Substitutions in a nanobody directed at a ketosteroid isomerase homolog

The target was a ketosteroid isomerase homolog from Chitinophaga niabensis.

Target sequence: MQRILLSIILPLLFALPLKAQKDSVQRVINKEVWVPFIKAFNEGNTEAFLAVHSKDVSRVVENSIWDYKEYAQHTREGNAAMKEHKQAQKLELRFTRRVVNGNRAYDVGYYKGTATDADGTSRSYYGKFTVLLRKEKGQWKILMDQDSPEDASEATFQKASPME

Starting nanobody (VHH), numbered sequentially along the chain: QVQLQESGGGLVQAGGSLRLSCAASGIIVSINILAWYRQTPGKQRERIAIITPSGSTNYVDSVKGRFTISRDDAKNTMYLQMNSLIPEDTAVYYCNLLRQKGLQAETFWGRGTQVTVSS

Here is the predicted structure of the unmutated complex.
């Protein structure tokens, strides 16, 4: 009786801590990366936006790969243009796949962007994102990102999981 | 491929009028923010007029009441009607389109068209 109970309990105890630990890491990534990422995007705050990215970041665009310096320049130019045109923006993220192993993480999902013009009218746009993250000096950073409009819509966004 | 092509520039007498056109291909004008810029030699490029997807417009003081930005969605073309021209309006005029795509706002520029206003 005692040997059987210990055997059953022991496997269950090891499974629970591992799952709970992965969920906790994903919540840390949300707090350290995605929440400040969304806030910085919405505010057009170039410095705060770049702060969640590794200095070694690679941004994959249609026909190029940007390093940190190029990414910073394009972000600055885009934010300045939005401010000059008095266009506001709002970003929402949802996830379809999240994987964590040690100091690496892989986040896949969809975003919904909303642009609001100076007259108060809005339009939505969608994309699929793929992001590799690395923990650097105790903080999670974006190491590689790519996004595209391929297969992205209101329908695919709504099916994806909200951030916790 | 996105292309913006200005036309309608040229030489005009002070007090005259010109209409600039900006034809777009590879992108839809009606859903993006459009602007006209101008640049004189040795100066920074200046945005002088803007039109939003809803049709709302804005102008810098130096052209307000004289210039009118508009668009024709069926022709995928933006216009700048320039009336009561003065020699100070002499510049290269550029069309500009601002598109929100993905996580980056993108801008596109035409090659420019020269406007020269003589006394």
């Amino acid at each position: 009786m005692q040997r059987i109970l210990l055997s059953i309990i022991l496997p269950l105890l090891f499974a629970l801590p591992l799952k709970a630990q992965k969920d906790s890491v994903q919540r840390v990534i949300n707090k350290e990366v995605w929440v400040p990422f969304i806030k910085a995007f919405n505010e057009g705050n170039t410095e705060a936006f770049l702060a969640v990215h590794s200095k070694d970041v690679s941004r994959v665009v249609e026909n190029s790969i940007w390093d940190y310096k190029e990414y910073a320049q394009h972000t600055r130019e885009g934010n300045a243009a939005m401010k000059e045109h008095k266009q506001a923006q709002k970003l929402e993220l949802r996830f379809t796949r999240r994987v964590v192993n040690g100091n690496r993480a892989y986040d896949v999902g969809y975003y919904k962007g909303t642009a609001t013009d100076a007259d108060g009218t809005s339009r939505s746009y969608y994309g699929k994102f793929t992001v590799l993250l690395r923990k650097e000096k105790g903080q999670w950073k974006i190491l590689m990102d790519q996004d595209s409009p391929e297969d992205a819509s209101e329908a695919t966004f709504q099916k994806a999981s909200p951030m916790e | 491929q996105v292309q913006l092509q200005e036309s309608g520039g040229g030489l005009v007498q002070a007090g005259g009028s010109l209409r600039l056109s900006c034809a777009a291909s590879g992108i839809i004008v009606s859903i993006n923010i459009l602007a006209w810029y101008r640049q004189t030699p040795g100066k920074q490029r200046e945005r002088i007029a803007i039109i939003t997807p809803s049709g709302s417009t804005n102008y810098v003081d130096s052209v307000k009441g004289r210039f009118t930005i508009s668009r024709d969605d069926a022709k995928n073309t933006m216009y700048l009607q320039m009336n009561s021209l003065i020699p100070e309006d002499t510049a290269v005029y550029y069309c500009n389109l601002l598109r929100q795509k993905g996580l980056q706002a993108e801008t596109f520029w035409g090659r420019g068209t020269q406007v020269t206003v003589s006394s």

All structures and effects on binding described here were computed, and none was measured.

(1) The first mutant combined T52S and S56P in CDR2. Predicted binding was essentially unaffected. The binder's T52 had rested against the target's D117 and its S56 against D119, whereas S52 found no lasting partner and P56 only grazed target T121. Binder I33 also traded target H85 and Q87 for R123. These losses may have been minor or offset by the new contacts. The starting design was retained.

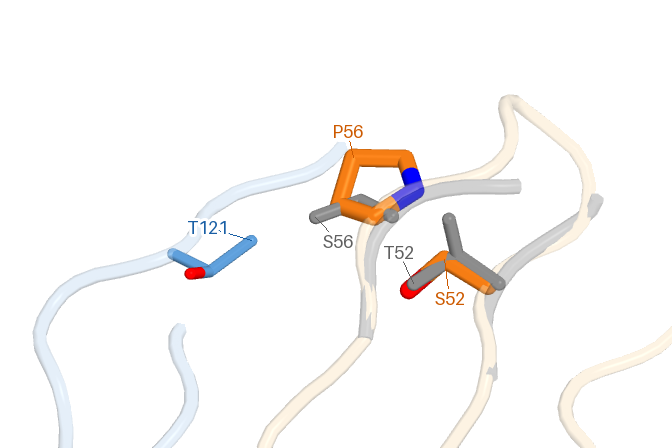
T52S and S56P near target T121, with the old binder laid onto the new pose, old side chains in gray, new ones in orange and target residues in blue. These views use one predicted model apiece and draw its polar contacts as dashes; the text counts only contacts that most of the models share.

(2) If L98N and A105F were made in CDR3, binding would probably be greatly improved. The binder's L98 had lain against A81, M82 and H85 of a target helix; N98 kept only H85 but formed a hydrogen bond with it. At binder position 105, alanine had reached target G78 and M82, and phenylalanine extended this to A81 and Q87. Glycine and alanine leave room on a helix surface, which the ring plausibly filled. The backbone of binder L103 also gained a hydrogen bond to target D147. Credit could not be divided between the substitutions, and both entered the best design so far.

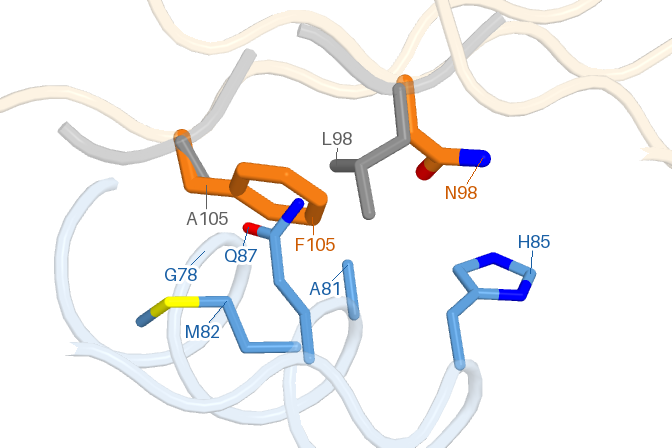
A105F and L98N with target G78, A81, M82, H85 and Q87.

(3) A35N in CDR1 and Q104V in CDR3 were checked together, and the pair looked like a downgrade in predicted binding. Binder residue 35 only brushed target H85 in either form, while V104 kept the glutamine's contact with target W66 and added V61. The binder's R47 gained a salt bridge to target E84 but lost its hydrogen bond to that residue's backbone, and binder Y37 left target H85. This mixed exchange did not clearly explain the decline. Neither substitution was kept.

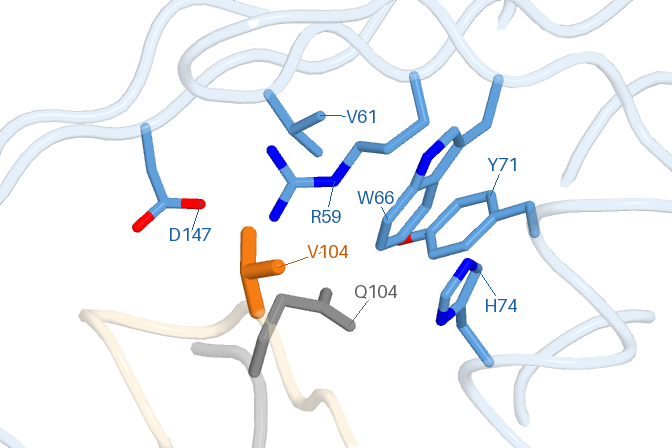
Q104V among target R59, V61, W66, Y71, H74 and D147.

(4) The mutant carrying S54T in CDR2 and L103A in CDR3 showed far poorer modelled binding. The binder's T54 preserved the serine's hydrogen bond to target D119 and touched T121. Its L103, however, had sat among the target's F37, F41, L91 and Y111, with a backbone hydrogen bond to D147, and alanine managed only a backbone hydrogen bond to Y111. Emptying this hydrophobic pocket was the likelier cause, although L103A was not tested alone. The mutant was discarded.

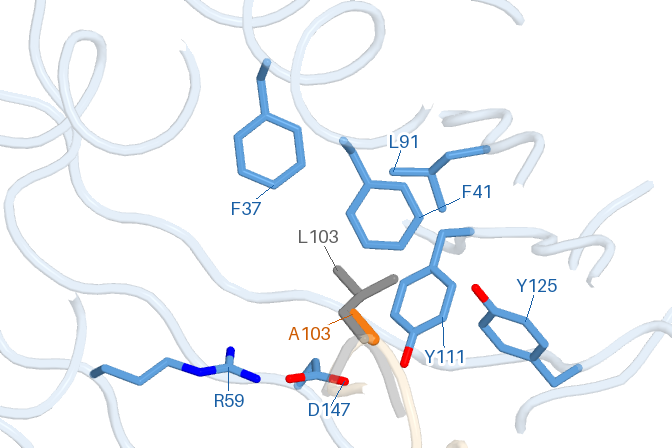
L103A with target F37, F41, L91, Y111 and D147.

(5) Given F105K in CDR3, the mutant was expected to fall short of the best design so far in binding. Lysine still lay along target G78 and M82 but lost the ring's contacts with A81 and Q87. A narrow, flexible, charged side chain presumably covered this largely nonpolar patch less well than a flat ring. The binder kept F105.

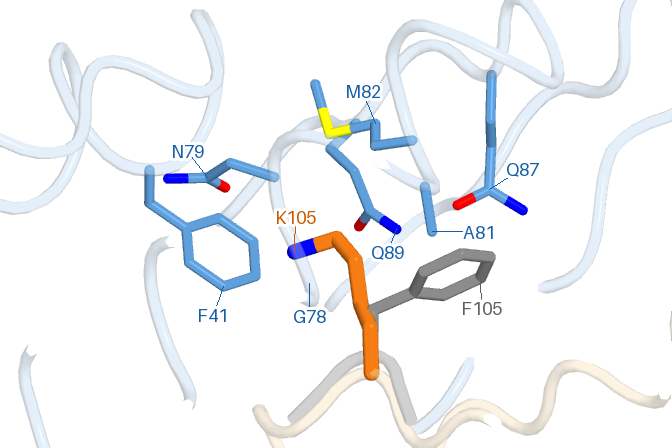
F105K beside target G78, A81, M82 and Q87.

(6) I31Q and A35L, both in CDR1, were examined next. Predicted binding was sharply diminished. The binder's Q31 gave up the isoleucine's faint contact with target R123, whereas L35 pressed against target H85, which alanine had only skimmed. A hydrogen bond from binder T52 to target D119 disappeared. Leucine may have crowded its neighbours, but the contacts did not account for so large a fall, and both substitutions were dropped.

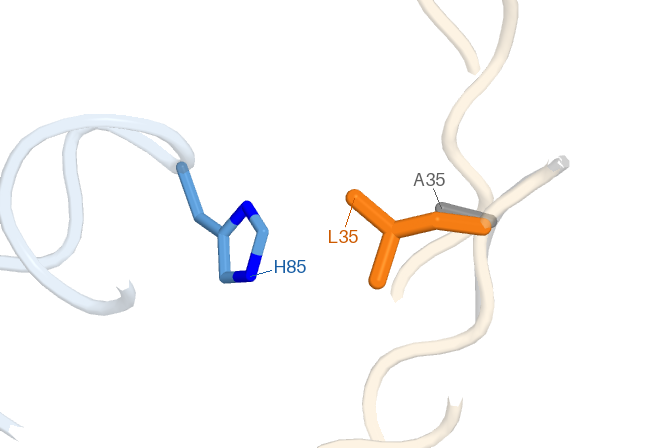
A35L next to target H85.

(7) With N96R in CDR3, binding would probably be improved. The asparagine had hardly reached target H85, whereas the longer, positively charged arginine formed a salt bridge with E84 on the same helix. Binder F105 also picked up target H85, while binder Y37 lost H85 and binder L103 lost target L91. The new charge pair was the most plausible source of the gain, and R96 joined the best design so far.

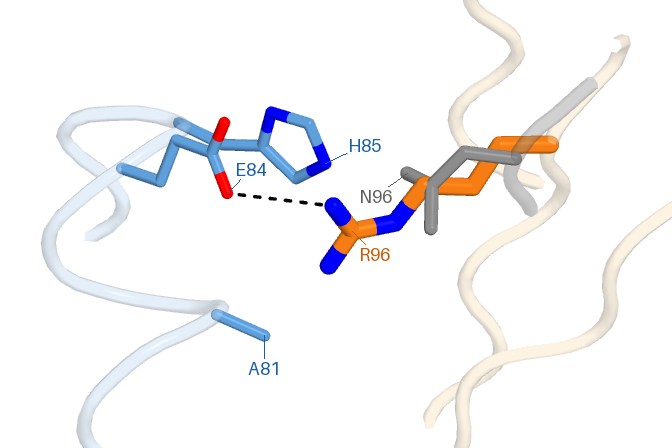
N96R with target A81, E84 and H85.

(8) R96D, at the same CDR3 position, looked like a step down in computed binding. Aspartate made only marginal contact with target H85, and the salt bridge to E84 was gone, as was the close contact between binder Y37 and E84. A short acidic side chain could not pair with the glutamate and may have repelled it, which supported the case for a positive charge here. The binder kept R96.

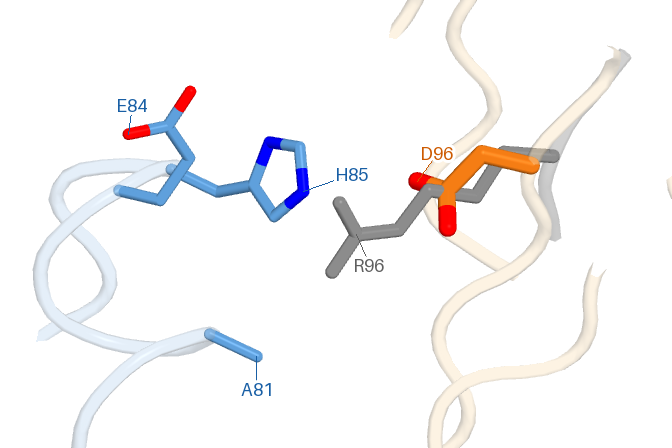
R96D with target A81, E84 and H85.

(9) The CDR3 mutant T107F showed much poorer predicted binding. Threonine had lain at the edge of the interface, just within reach of target A81. With phenylalanine, the complex could not be modelled reliably, so no new contacts could be read. The site may have lacked room for a ring, but this remained conjecture. The substitution was not adopted.

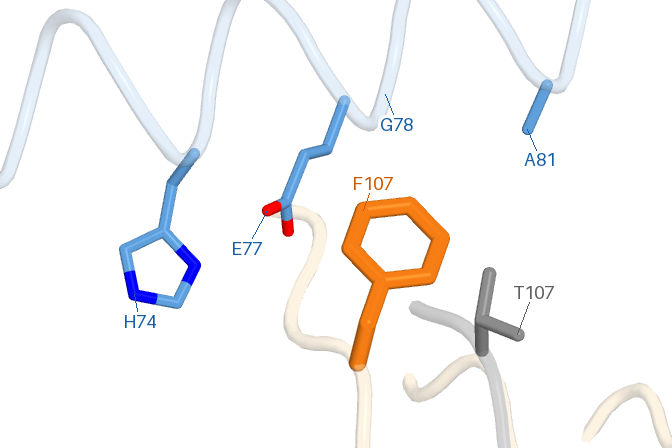
T107F near target H74, E77, G78 and A81.

(10) Given F105I in CDR3, the mutant was expected to bind far less well than the best design so far. Phenylalanine had spanned target G78, A81, M82, H85 and Q87, and isoleucine retained only G78. A new hydrogen bond from binder R96 to target H85 did not compensate. Hydrophobicity alone was apparently insufficient: as with lysine, the breadth of the ring was missing, and the shorter, branched isoleucine failed even to reach M82. The binder again kept F105.

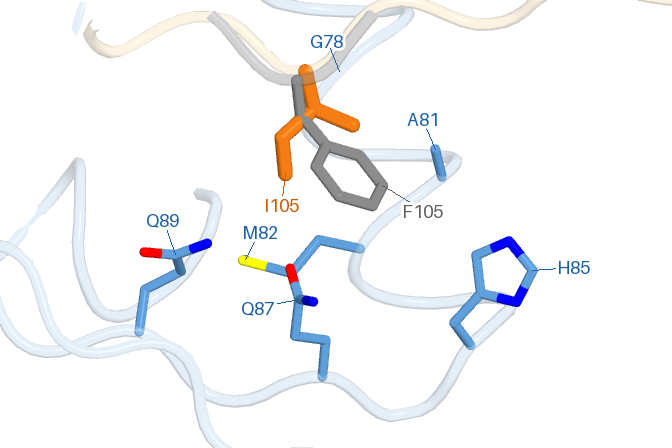
F105I with target G78, A81, M82, H85 and Q87.

(11) T52L in CDR2 was examined together with T107D in CDR3. Predicted binding was enhanced. Threonine at binder position 52 had lain against target D117, and leucine lay against both D117 and the loop residue D119. The binder's D107 had no persistent partner, giving up the threonine's slight contact with target A81. Binder S54 lost target T121, and binder F105 lost target H85. The longer reach of leucine offered the more visible explanation, but neither substitution was isolated. Both were carried into the best design so far.

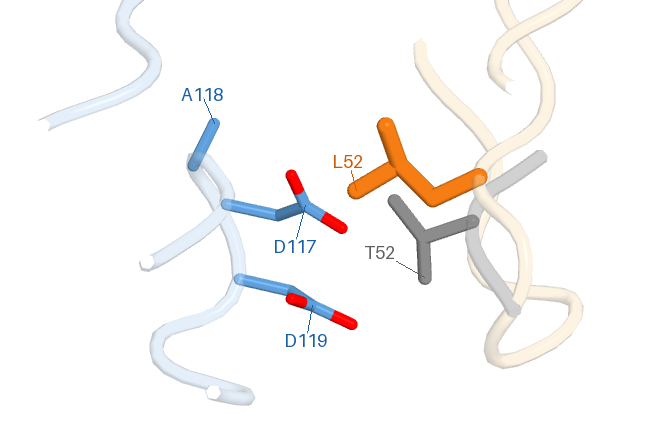
T52L beside target D117, A118 and D119.

(12) If R96H and L103F were introduced into CDR3, binding would probably be severely compromised. The binder's R96 had paired with target E84, and its L103 had occupied the pocket lined by target F37, F41, L91 and Y111. The mutant yielded no trustworthy arrangement of the complex. Histidine, shorter and mostly neutral, would be a poor salt-bridge partner, and phenylalanine may have overfilled the pocket; either could have been responsible. Neither was kept.

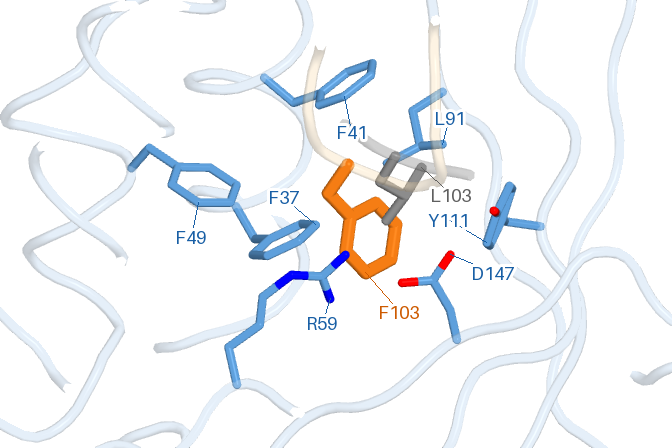
L103F among target F37, F41, F49, L91 and Y111.

(13) L52Y in CDR2, checked with the reversion N98L in CDR3, looked like a major downgrade in modelled binding. The binder's Y52 touched target D117 and D119, just as leucine had, so its extra bulk brought no new partner. Its L98 stayed against target H85 but could not make the asparagine's hydrogen bond, and binder F105 lost target Q87. This was consistent with a preference for a polar residue at 98, though the tyrosine may have shared the blame. The mutant was set aside.

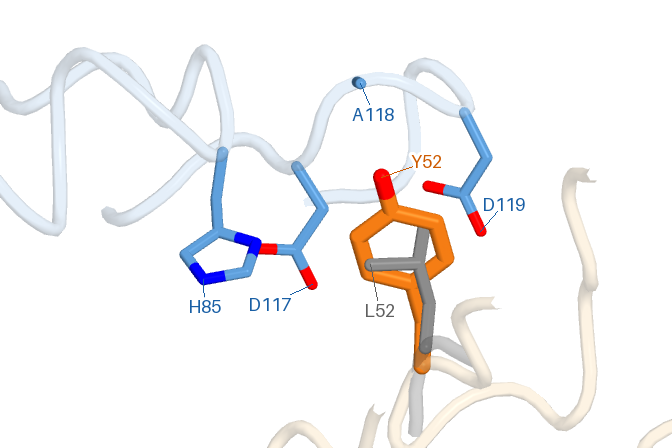
L52Y with target H85, D117, A118 and D119.

(14) The mutant with L52V in CDR2 and F105T in CDR3 showed far poorer computed binding. Valine reached target D117 but not D119. Threonine gave up the ring's contacts with target A81, M82 and Q87 and scarcely met G78, and binder N98 lost its hydrogen bond to target H85. Given the result for isoleucine, removal of the ring probably explained much of the decline, leaving the cost of valine uncertain. Both substitutions were discarded.

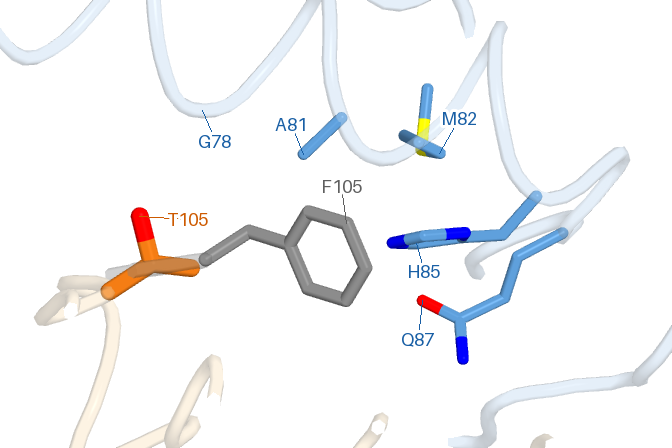
F105T with target G78, A81, M82, H85 and Q87.

(15) Given A35R in CDR1 and S54D in CDR2, the mutant was expected to fall far short of the best design so far in binding. Binder A35 had had no stable partner, and arginine formed a salt bridge with target D117. Binder D54 lost the serine's hydrogen bond to target D119, as might be expected of two acids. The nanobody shifted: its R47 paired with target D119, while its Y37 left target E84 and its I33 left H85. The new salt bridges apparently did not repay the disturbance along the helix, and neither substitution was retained.

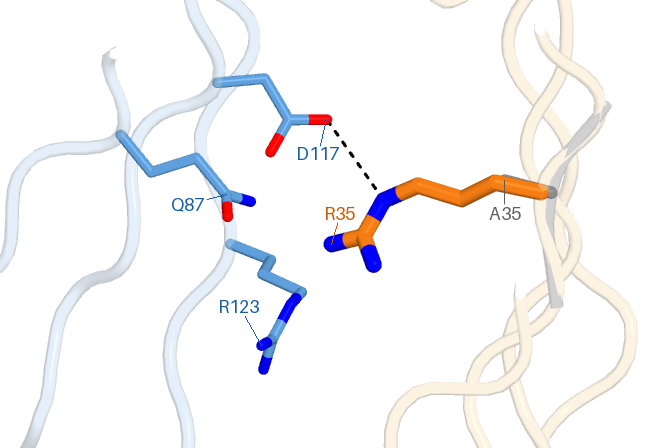
A35R with target Q87, D117 and R123, the old binder laid onto the new pose.

(16) The CDR3 reversions R96N and F105A were examined together. Predicted binding was greatly diminished, and the nanobody could not be placed on the target with any certainty. The substitutions removed both the arginine that paired with target E84 and the ring that covered target G78, A81, M82 and Q87. Each had proved costly to replace alone, so their joint loss plausibly weakened the hold on the helix. The binder kept R96 and F105.

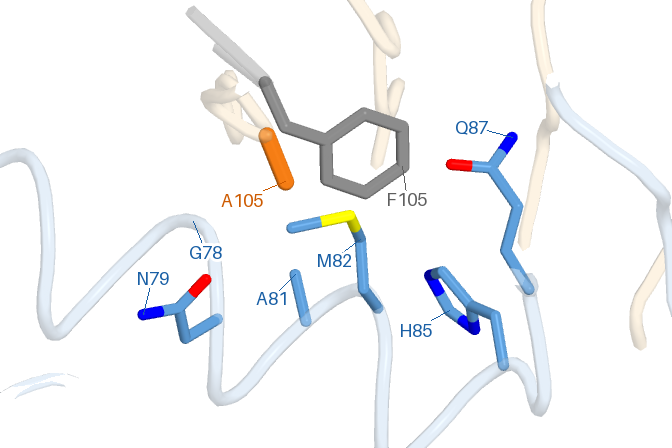
F105A near target G78, A81, M82, H85 and Q87, the mutant laid onto the earlier design's pose.

(17) With S56Y in CDR2 and K101R in CDR3, binding would probably be heavily compromised. The binder's S56 had hydrogen-bonded to target D119, and its K101 had formed a salt bridge with target E62. The mutant docked differently, with its Y56 only glancing target N63. Its R101 lay against target F41, G78, N79 and M82, hydrogen-bonding to N79 and the backbone of F41. These contacts belonged to another binding mode, and which substitution prompted the move was unclear. Neither was adopted.

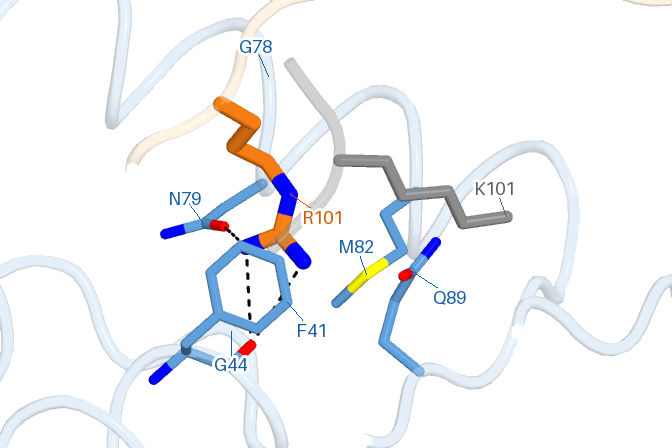
K101R with target F41, G78, N79 and M82, the old binder laid onto the new pose.

The best design overall was mutant 11, which carried T52L, N96R, L98N, A105F and T107D. It was predicted to bind far better than the starting nanobody, with a confidently modelled interface.

Final sequence: QVQLQESGGGLVQAGGSLRLSCAASGIIVSINILAWYRQTPGKQRERIAIILPSGSTNYVDSVKGRFTISRDDAKNTMYLQMNSLIPEDTAVYYCRLNRQKGLQFEDFWGRGTQVTVSS

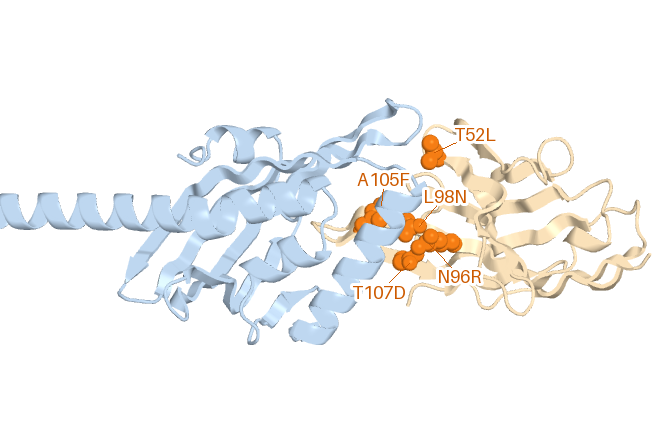
The final complex, with the target in pale blue, the binder in pale orange and the side chains that differ from the start as orange spheres.

The predictions favored a binder that held the target helix from G78 to H85 while filling the hydrophobic pocket of target F37, F41, L91 and Y111. On the helix, they favored a broad aromatic ring at binder position 105, a long positive side chain at 96 to pair with target E84 and, less certainly, an asparagine at 98 to hydrogen-bond with target H85. The binder's framework residues Y37 and R47 added hydrogen bonds to this helix. Leucine at binder position 103 suited the pocket, although the smaller and larger alternatives were tried only alongside other substitutions.

Around target D117 and D119, the favored arrangement was leucine at binder position 52 with small hydrogen-bonding serines at 54 and 56, while binder K101 paired with target E62. The predictions argued against replacing the binder's ring at 105, placing an acid at 96 or putting a bulky ring at 107. More tentatively, since the evidence came from double mutants, they argued against enlarging binder A35, setting an acid opposite target D119, or accepting new contacts at the price of a displaced pose.